Side-chain substitutions in a nanobody against a (2Fe-2S)-binding protein

The target, a bacterial (2Fe-2S)-binding protein: MFKVKFSNTGDTAEVEEGSEMIDATRDKGWPIAYGCEDGMCGTCIVKVNEGMENLPEMSEQESQTLEVMGMNDGQHRLACQCKVNGDVTIEGM

The starting nanobody, numbered sequentially along its chain: DVQLQESGGGLVQAGGSLRLSCAASGSIDSLFVLGWWRQAPGKEREFVARIMNGHNILLADSVKGRFTISIDSAENTLALQMNRLKPEDTAVYYCFATNSGLYWGQGTQVTVSS

Computed backbone of the complex, before any changes:
Amino acid sequence: MFKVKFSNTGDTAEVEEGSEMIDATRDKGWPIAYGCEDGMCGTCIVKVNEGMENLPEMSEQESQTLEVMGMNDGQHRLACQCKVNGDVTIEGM
Amino acid sequence: DVQLQESGGGLVQAGGSLRLSCAASGSIDSLFVLGWWRQAPGKEREFVARIMNGHNILLADSVKGRFTISIDSAENTLALQMNRLKPEDTAVYYCFATNSGLYWGQGTQVTVSS
């Protein structure tokens, strides 16, 4: 089990390895929106405060979407594109 | 699919204001992220502002306090209100929007003279 910490409130979710980050946020009712779930619309953006190394590498599509949104700075991910492979701390926008 | 068309650009004196509009061919309420980029001559393109899900706004640091982004659902347009304009704001301004695709307008020229 890994922890996903929502730094905005200090709340945490415990998830199994490979769980989708967006499902954890949705199950906890954290205010992270989503739309397309394929990394194109950009609505599920989060800041990763800790544990970026525990998330998969960005695809080209995710990177392009973040770039268009002005957020491709190495600190942001799309929650719908992240599987949780270790502890992570995220911040909602 | 979705076509975007900017309008409202022009020549304005420093300190002045302009309002840019971006008209969408389909319902603007079906778009998730809408925003503006700009490109000055000889410079790289620069993020200006975006609005996400109708309410989540991000402005570039260089325009905070001077620019406002909004959606007018009745007119089916995205707007950028630009106040206290500076010569450094001179650029071609492009609107963009996303849903399952990414769409760009053709650009509108804004020129701020000193």

All complexes are computer models, and all binding outcomes are predicted from them rather than measured.

The first step makes V33->A in CDR1 and L58->I in CDR2, where the old side chains rest on target M69 and M71, respectively. Placed in the starting design, the pair shifts predicted binding unfavorably. No reliable pose emerges, but trimming or reshaping the hydrophobic cover over these methionines may be costly.

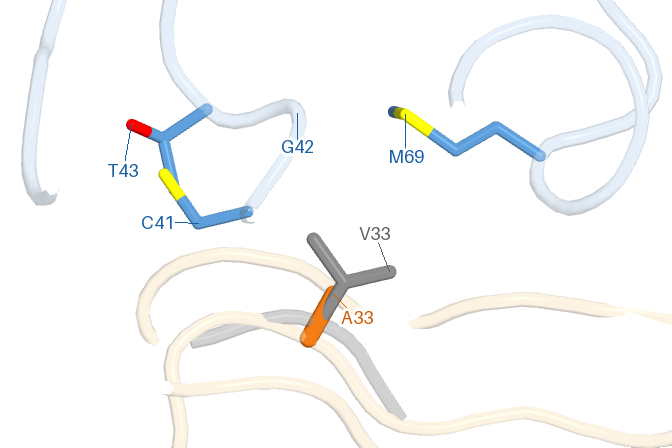
V33->A laid onto the earlier pose near target C41, G42, T43 and M69, with the old side chain gray, the new one orange and target residues blue. These views use one predicted model apiece and draw its polar contacts as dashes; the text goes by what most predictions agree on, which may be fewer bonds.

The next step evaluates N53->E in CDR2 with N99->R and L102->T in CDR3. N53 lies against target T43, N99 grazes M40 and C41, and L102 covers V68. This binder is predicted to bind more weakly than the starting design. Its placement is uncertain, and either the new charges or the polar threonine beside V68 could be responsible.

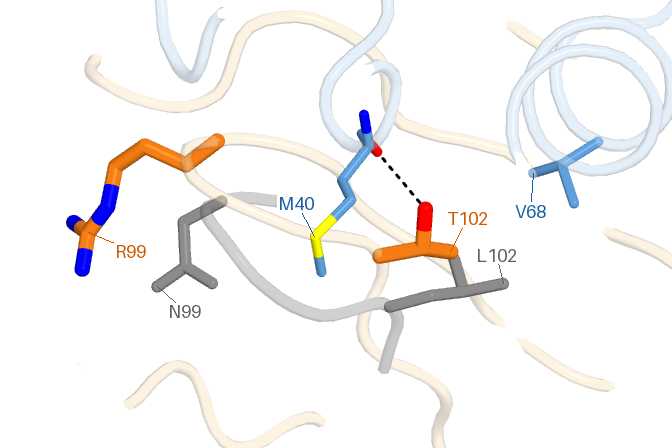
L102->T and N99->R near target M40 and V68.

L102->V alone shortens the side chain covering target V68. It merits a look because it impairs predicted binding. The model settles on no dependable pose, so the cause is unclear.

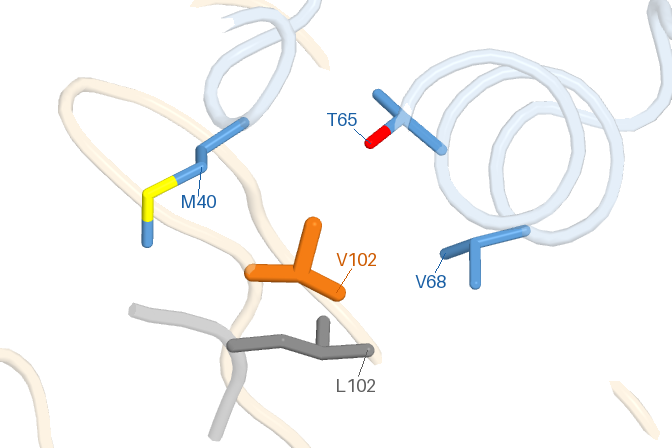
L102->V near target M40, T65 and V68.

N56->F in CDR2 replaces a hydrogen bond partner of the target's M93 backbone, and S100->F in CDR3 replaces a serine that brushes M40. Should both be made, recognition of the target is expected to improve. F56 lies against M93 and F100 against C36, while binder R50 and M52 gain contact with M69 and M93, respectively. Added nonpolar contact probably outweighs the lost bond. This variant becomes the working design.

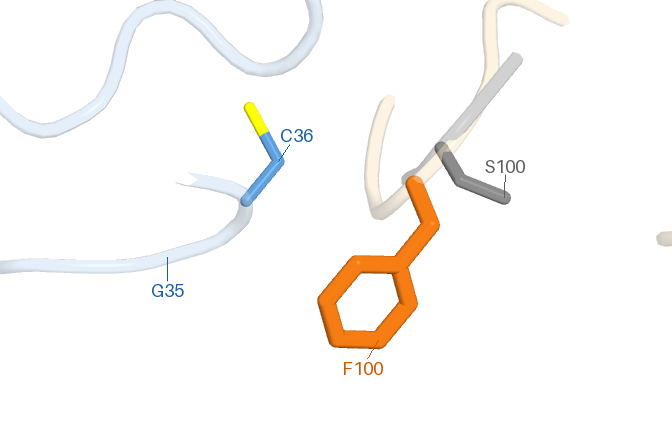
S100->F near target G35 and C36.

R50->T changes a CDR2 residue that leans on target M69 and hydrogen-bonds to its backbone. What it produces is tighter predicted binding, and it is kept. Threonine preserves the bond without the packing, and binder F56 now reaches target M71. Removing a long, charged side chain may let the hydrophobic surfaces fit together better.

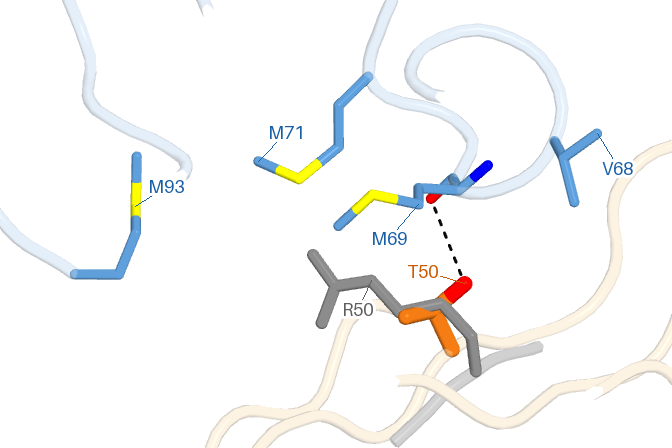
R50->T near target V68, M69, M71 and M93.

M52->Y and N53->F alter CDR2 neighbors, of which M52 contacts target I45 and N53 only skims T43. Carrying both, the binder forms a far weaker modeled interaction than the working design. Y52 touches I45 and M69, while F53 finds no lasting partner. The rings may be too bulky, though the contacts do not explain so large a loss.

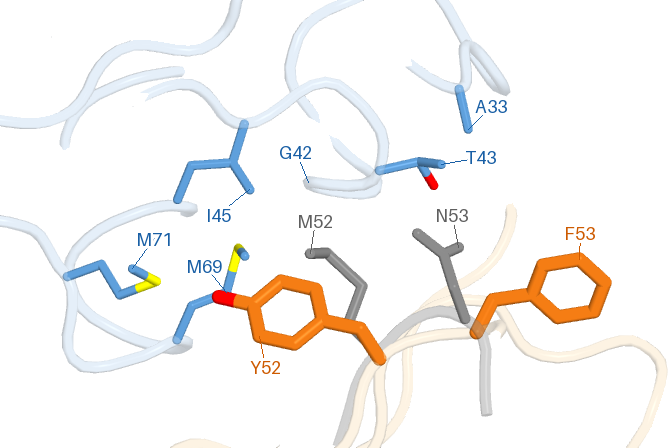
M52->Y and N53->F near target T43, I45, M69 and M71.

F32->D in CDR1 comes with the reversions F56->N and F100->S. F32 sits on target G35, C41 and T43, F56 on M71 and M93, and F100 on G35 and C36. In the working design, these substitutions shift predicted binding sharply for the worse. No trustworthy pose results. Undoing the earlier gain plausibly contributes, and aspartate may suit the cysteine-rich loop poorly.

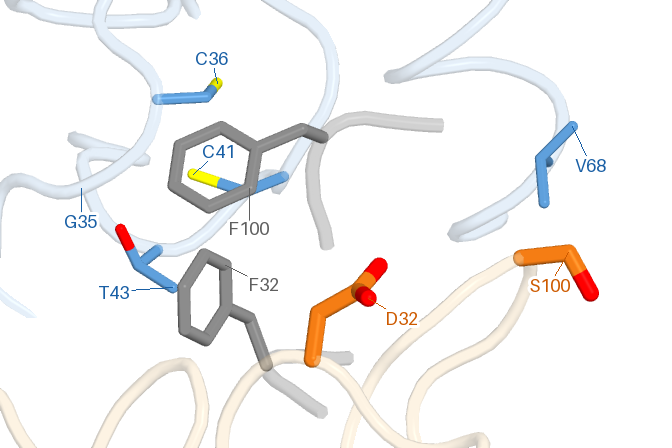
F32->D and F100->S near target G35, C36, C41 and T43.

The following step pairs N99->L with L102->V. N99 grazes target C36 and C41, and L102 still covers V68. This binder is predicted to bind more strongly than the working design and replaces it. L99 remains peripheral and V102 keeps to V68, so the contacts offer no explanation. Since L102->V alone was unfavorable earlier, either L99 or the changed background seems to matter.

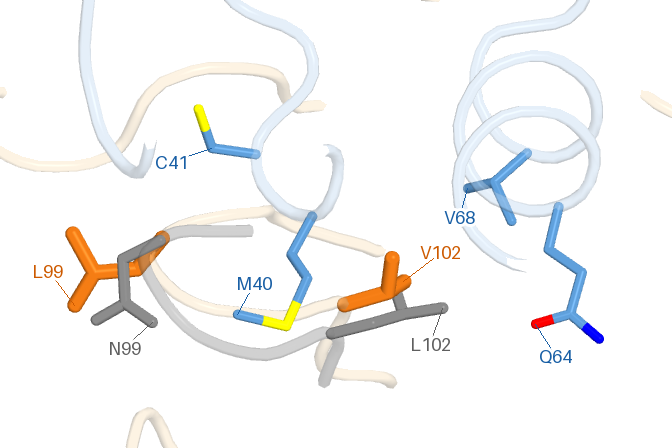
L102->V and N99->L near target M40, C41, Q64 and V68.

F32->V removes the ring from target G35, C41 and T43, while T50->S trims the residue bonded to the M69 backbone. The pair is notable for greatly impairing predicted binding. S50 keeps the bond, but V32 no longer reaches G35, and binder V33 loses target G42. The smaller side chains probably leave the interface less well filled.

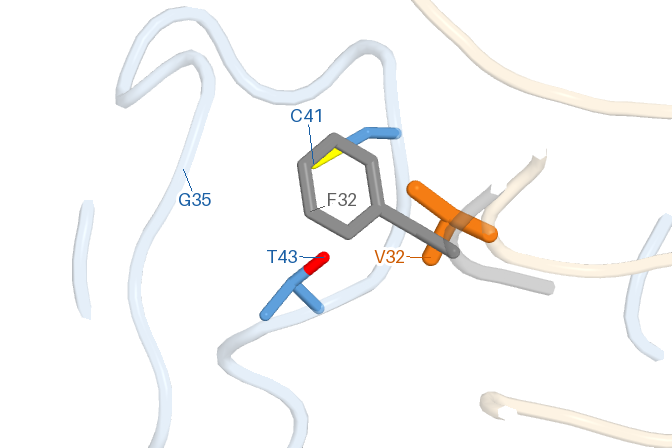
F32->V near target G35, C41 and T43.

F32->L, L99->V and F100->V all face the target's cysteine-rich loop, where F32 covers G35, C41 and T43, L99 skims C36 and C41, and F100 meets C36. Should they be made, predicted recognition deteriorates severely. The binder cannot be placed with confidence, and hydrophobicity alone may not make up for lost size and shape.

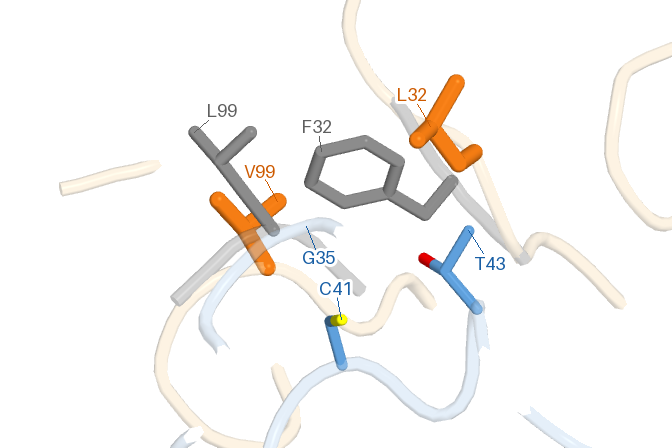
F32->L and L99->V near target G35, C41 and T43.

F32->G strips the side chain from target G35, C41 and T43, and T50->R restores arginine at the M69 backbone bond. The result is much weaker predicted binding. G32 hardly reaches C41 and T43. R50 keeps the bond and leans on M69 again, while binder F56 loses M71. This mirrors the earlier step and suggests that arginine hinders the fit of F56.

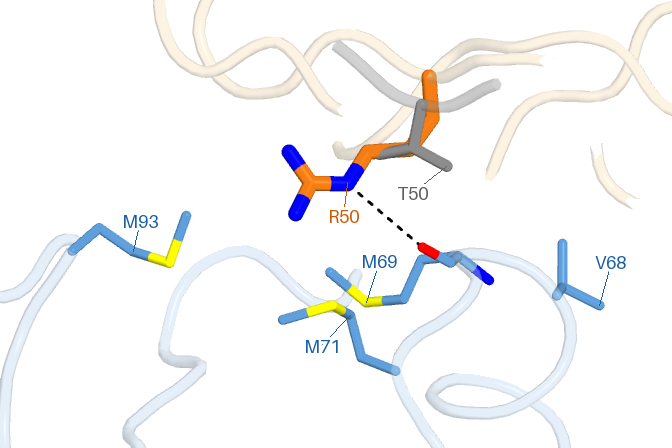
T50->R near target V68, M69, M71 and M93.

V33->S, L58->T and the CDR3 substitution F96->V come next. V33 contacts target G42 and M69, L58 contacts G70 and M71, and F96 contacts V68. Carrying them, the binder forms a far weaker predicted interaction than the working design. Although no pose is reliable, smaller or more polar residues would be expected to cover this hydrophobic patch poorly.

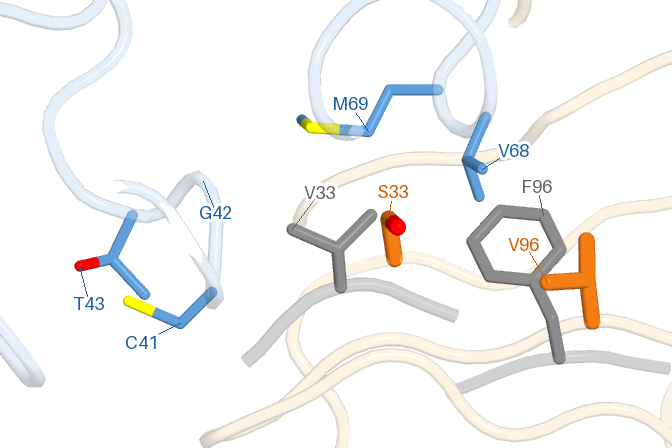
V33->S and F96->V near target G42, V68 and M69.

D29->H in CDR1 joins F32->H and N53->L. D29 has no lasting target contact, F32 covers G35, C41 and T43, and N53 brushes T43. Placed in the working design, they shift predicted binding favorably, and all are kept. H32 stays against C41 and T43 and adds a hydrogen bond to T43, while H29 and L53 have no stable partners. Binder M52 loses I45 and M93, and F100 loses C36. A ring that can also hydrogen-bond is a plausible reason for the gain, though its effect is not isolated.

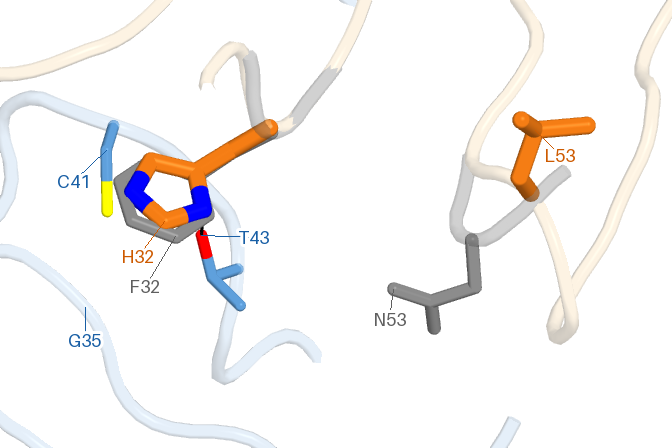
F32->H and N53->L near target G35, C41 and T43.

Another step evaluates T50->S, at the bond to the target's M69 backbone, with L99->P, at the edge of C36 and C41. This binder is predicted to bind far more weakly than the working design. Its pose is unresolved. Proline may distort CDR3, or the threonine methyl group may be missed.

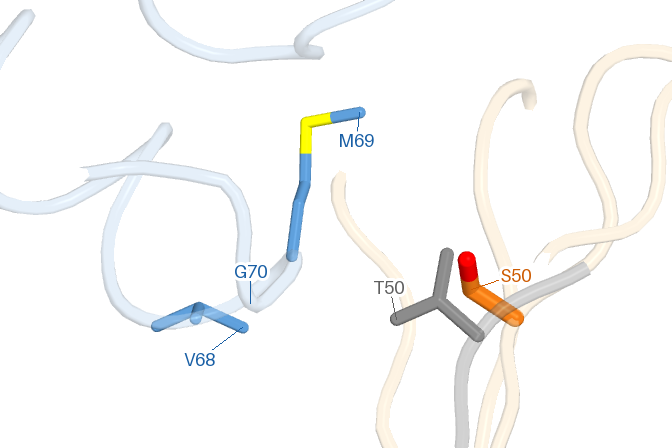
T50->S near target V68, M69 and G70.

H32->Y, T50->S and L99->I are tried together. H32 contacts target C41 and bonds to T43, T50 bonds to the M69 backbone, and L99 skims C36 and C41. The set is of interest because it strongly impairs predicted binding. Y32 covers G35, C41 and T43 without the hydrogen bond, S50 keeps its bond, and I99 stays peripheral. Binder M52 regains I45 and F100 regains C36, but F56 loses M71. The lost interactions may matter more than those recovered.

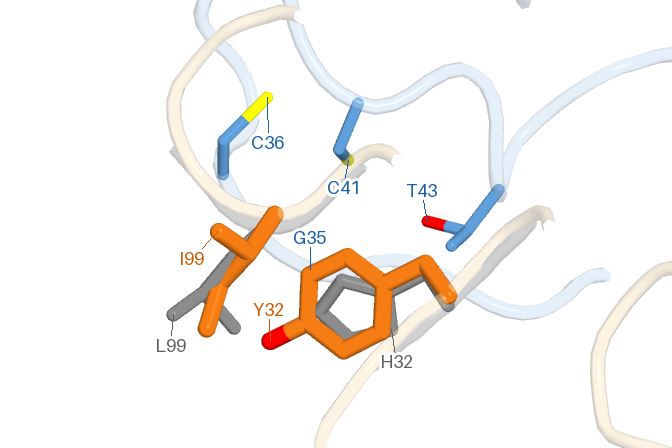
H32->Y and L99->I near target G35, C36, C41 and T43.

T98->H changes a CDR3 residue that sits against target C41 and hydrogen-bonds to its backbone. Should it be made, recognition is expected to deteriorate greatly. The pose shifts, with H98 bonding to target Q61 and T65 and resting on Q64, T65 and V68. Binder H32 trades T43 for M40, V33 trades M69 for C41, and W37 gains G70. Histidine is probably too large for the site beside C41.

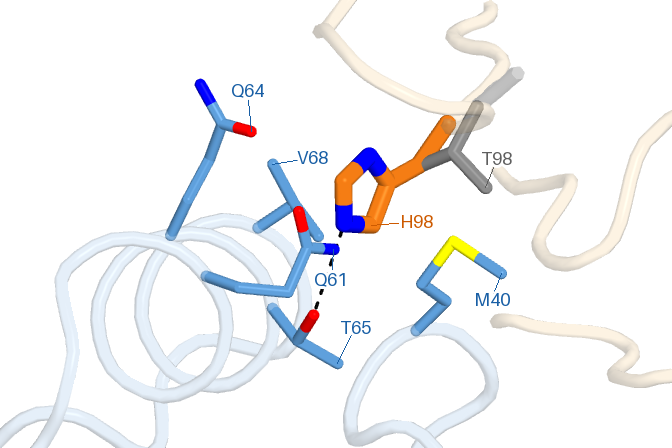
T98->H, with the old binder laid onto the new pose, near target M40, Q61, Q64, T65 and V68.

F96->Y adds a hydroxyl to a ring lying on target V68. What it produces is weaker predicted binding. Y96 keeps that contact and gains a hydrogen bond to the V68 backbone, which may not repay the cost of burying a polar group.

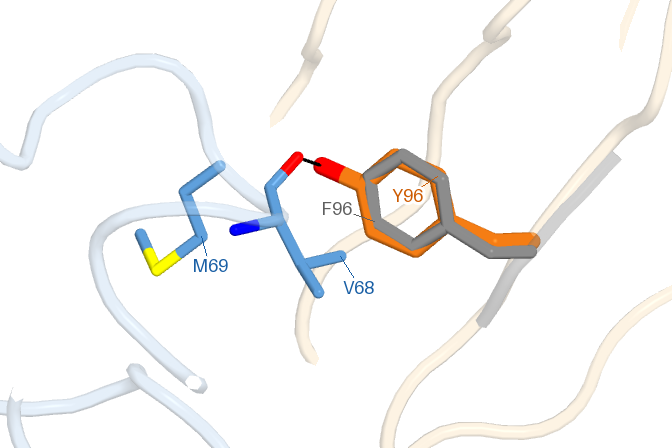
F96->Y near target V68 and M69.

The best design overall carries D29->H, F32->H, R50->T, N53->L, N56->F, N99->L, S100->F and L102->V. It is predicted to bind far better than the starting nanobody, with moderate confidence in the modeled interface.

Its sequence: DVQLQESGGGLVQAGGSLRLSCAASGSIHSLHVLGWWRQAPGKEREFVATIMLGHFILLADSVKGRFTISIDSAENTLALQMNRLKPEDTAVYYCFATLFGVYWGQGTQVTVSS

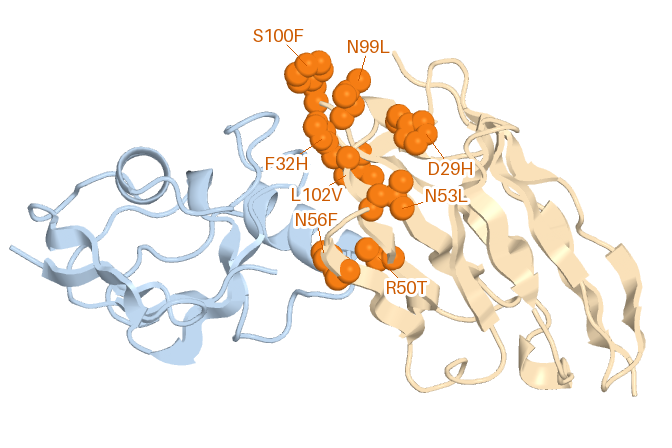
The final complex, with the target pale blue, the binder pale orange and side chains that differ from the start as orange spheres.

The predictions favor hydrophobic cover over the target's V68 to M71 stretch. Binder W37, F96, V102 and W104 surround V68, V33 and F47 meet M69, L58 meets G70 and M71, and F56 spans I45, M71 and M93. W37 and a compact T50 add hydrogen bonds to the V68 and M69 backbones. At the cysteine-rich loop, the models favor a small T98 bonded to the C41 backbone and a ring at binder position 32, with histidine also bonding to T43.

They disfavor arginine at binder position 50, histidine at 98 and tyrosine at 96. Less certainly, since these substitutions came only in combination, they argue against serine at 50, nonaromatic residues at 32, paired rings at 52 and 53, and smaller or more polar residues at 33 and 58.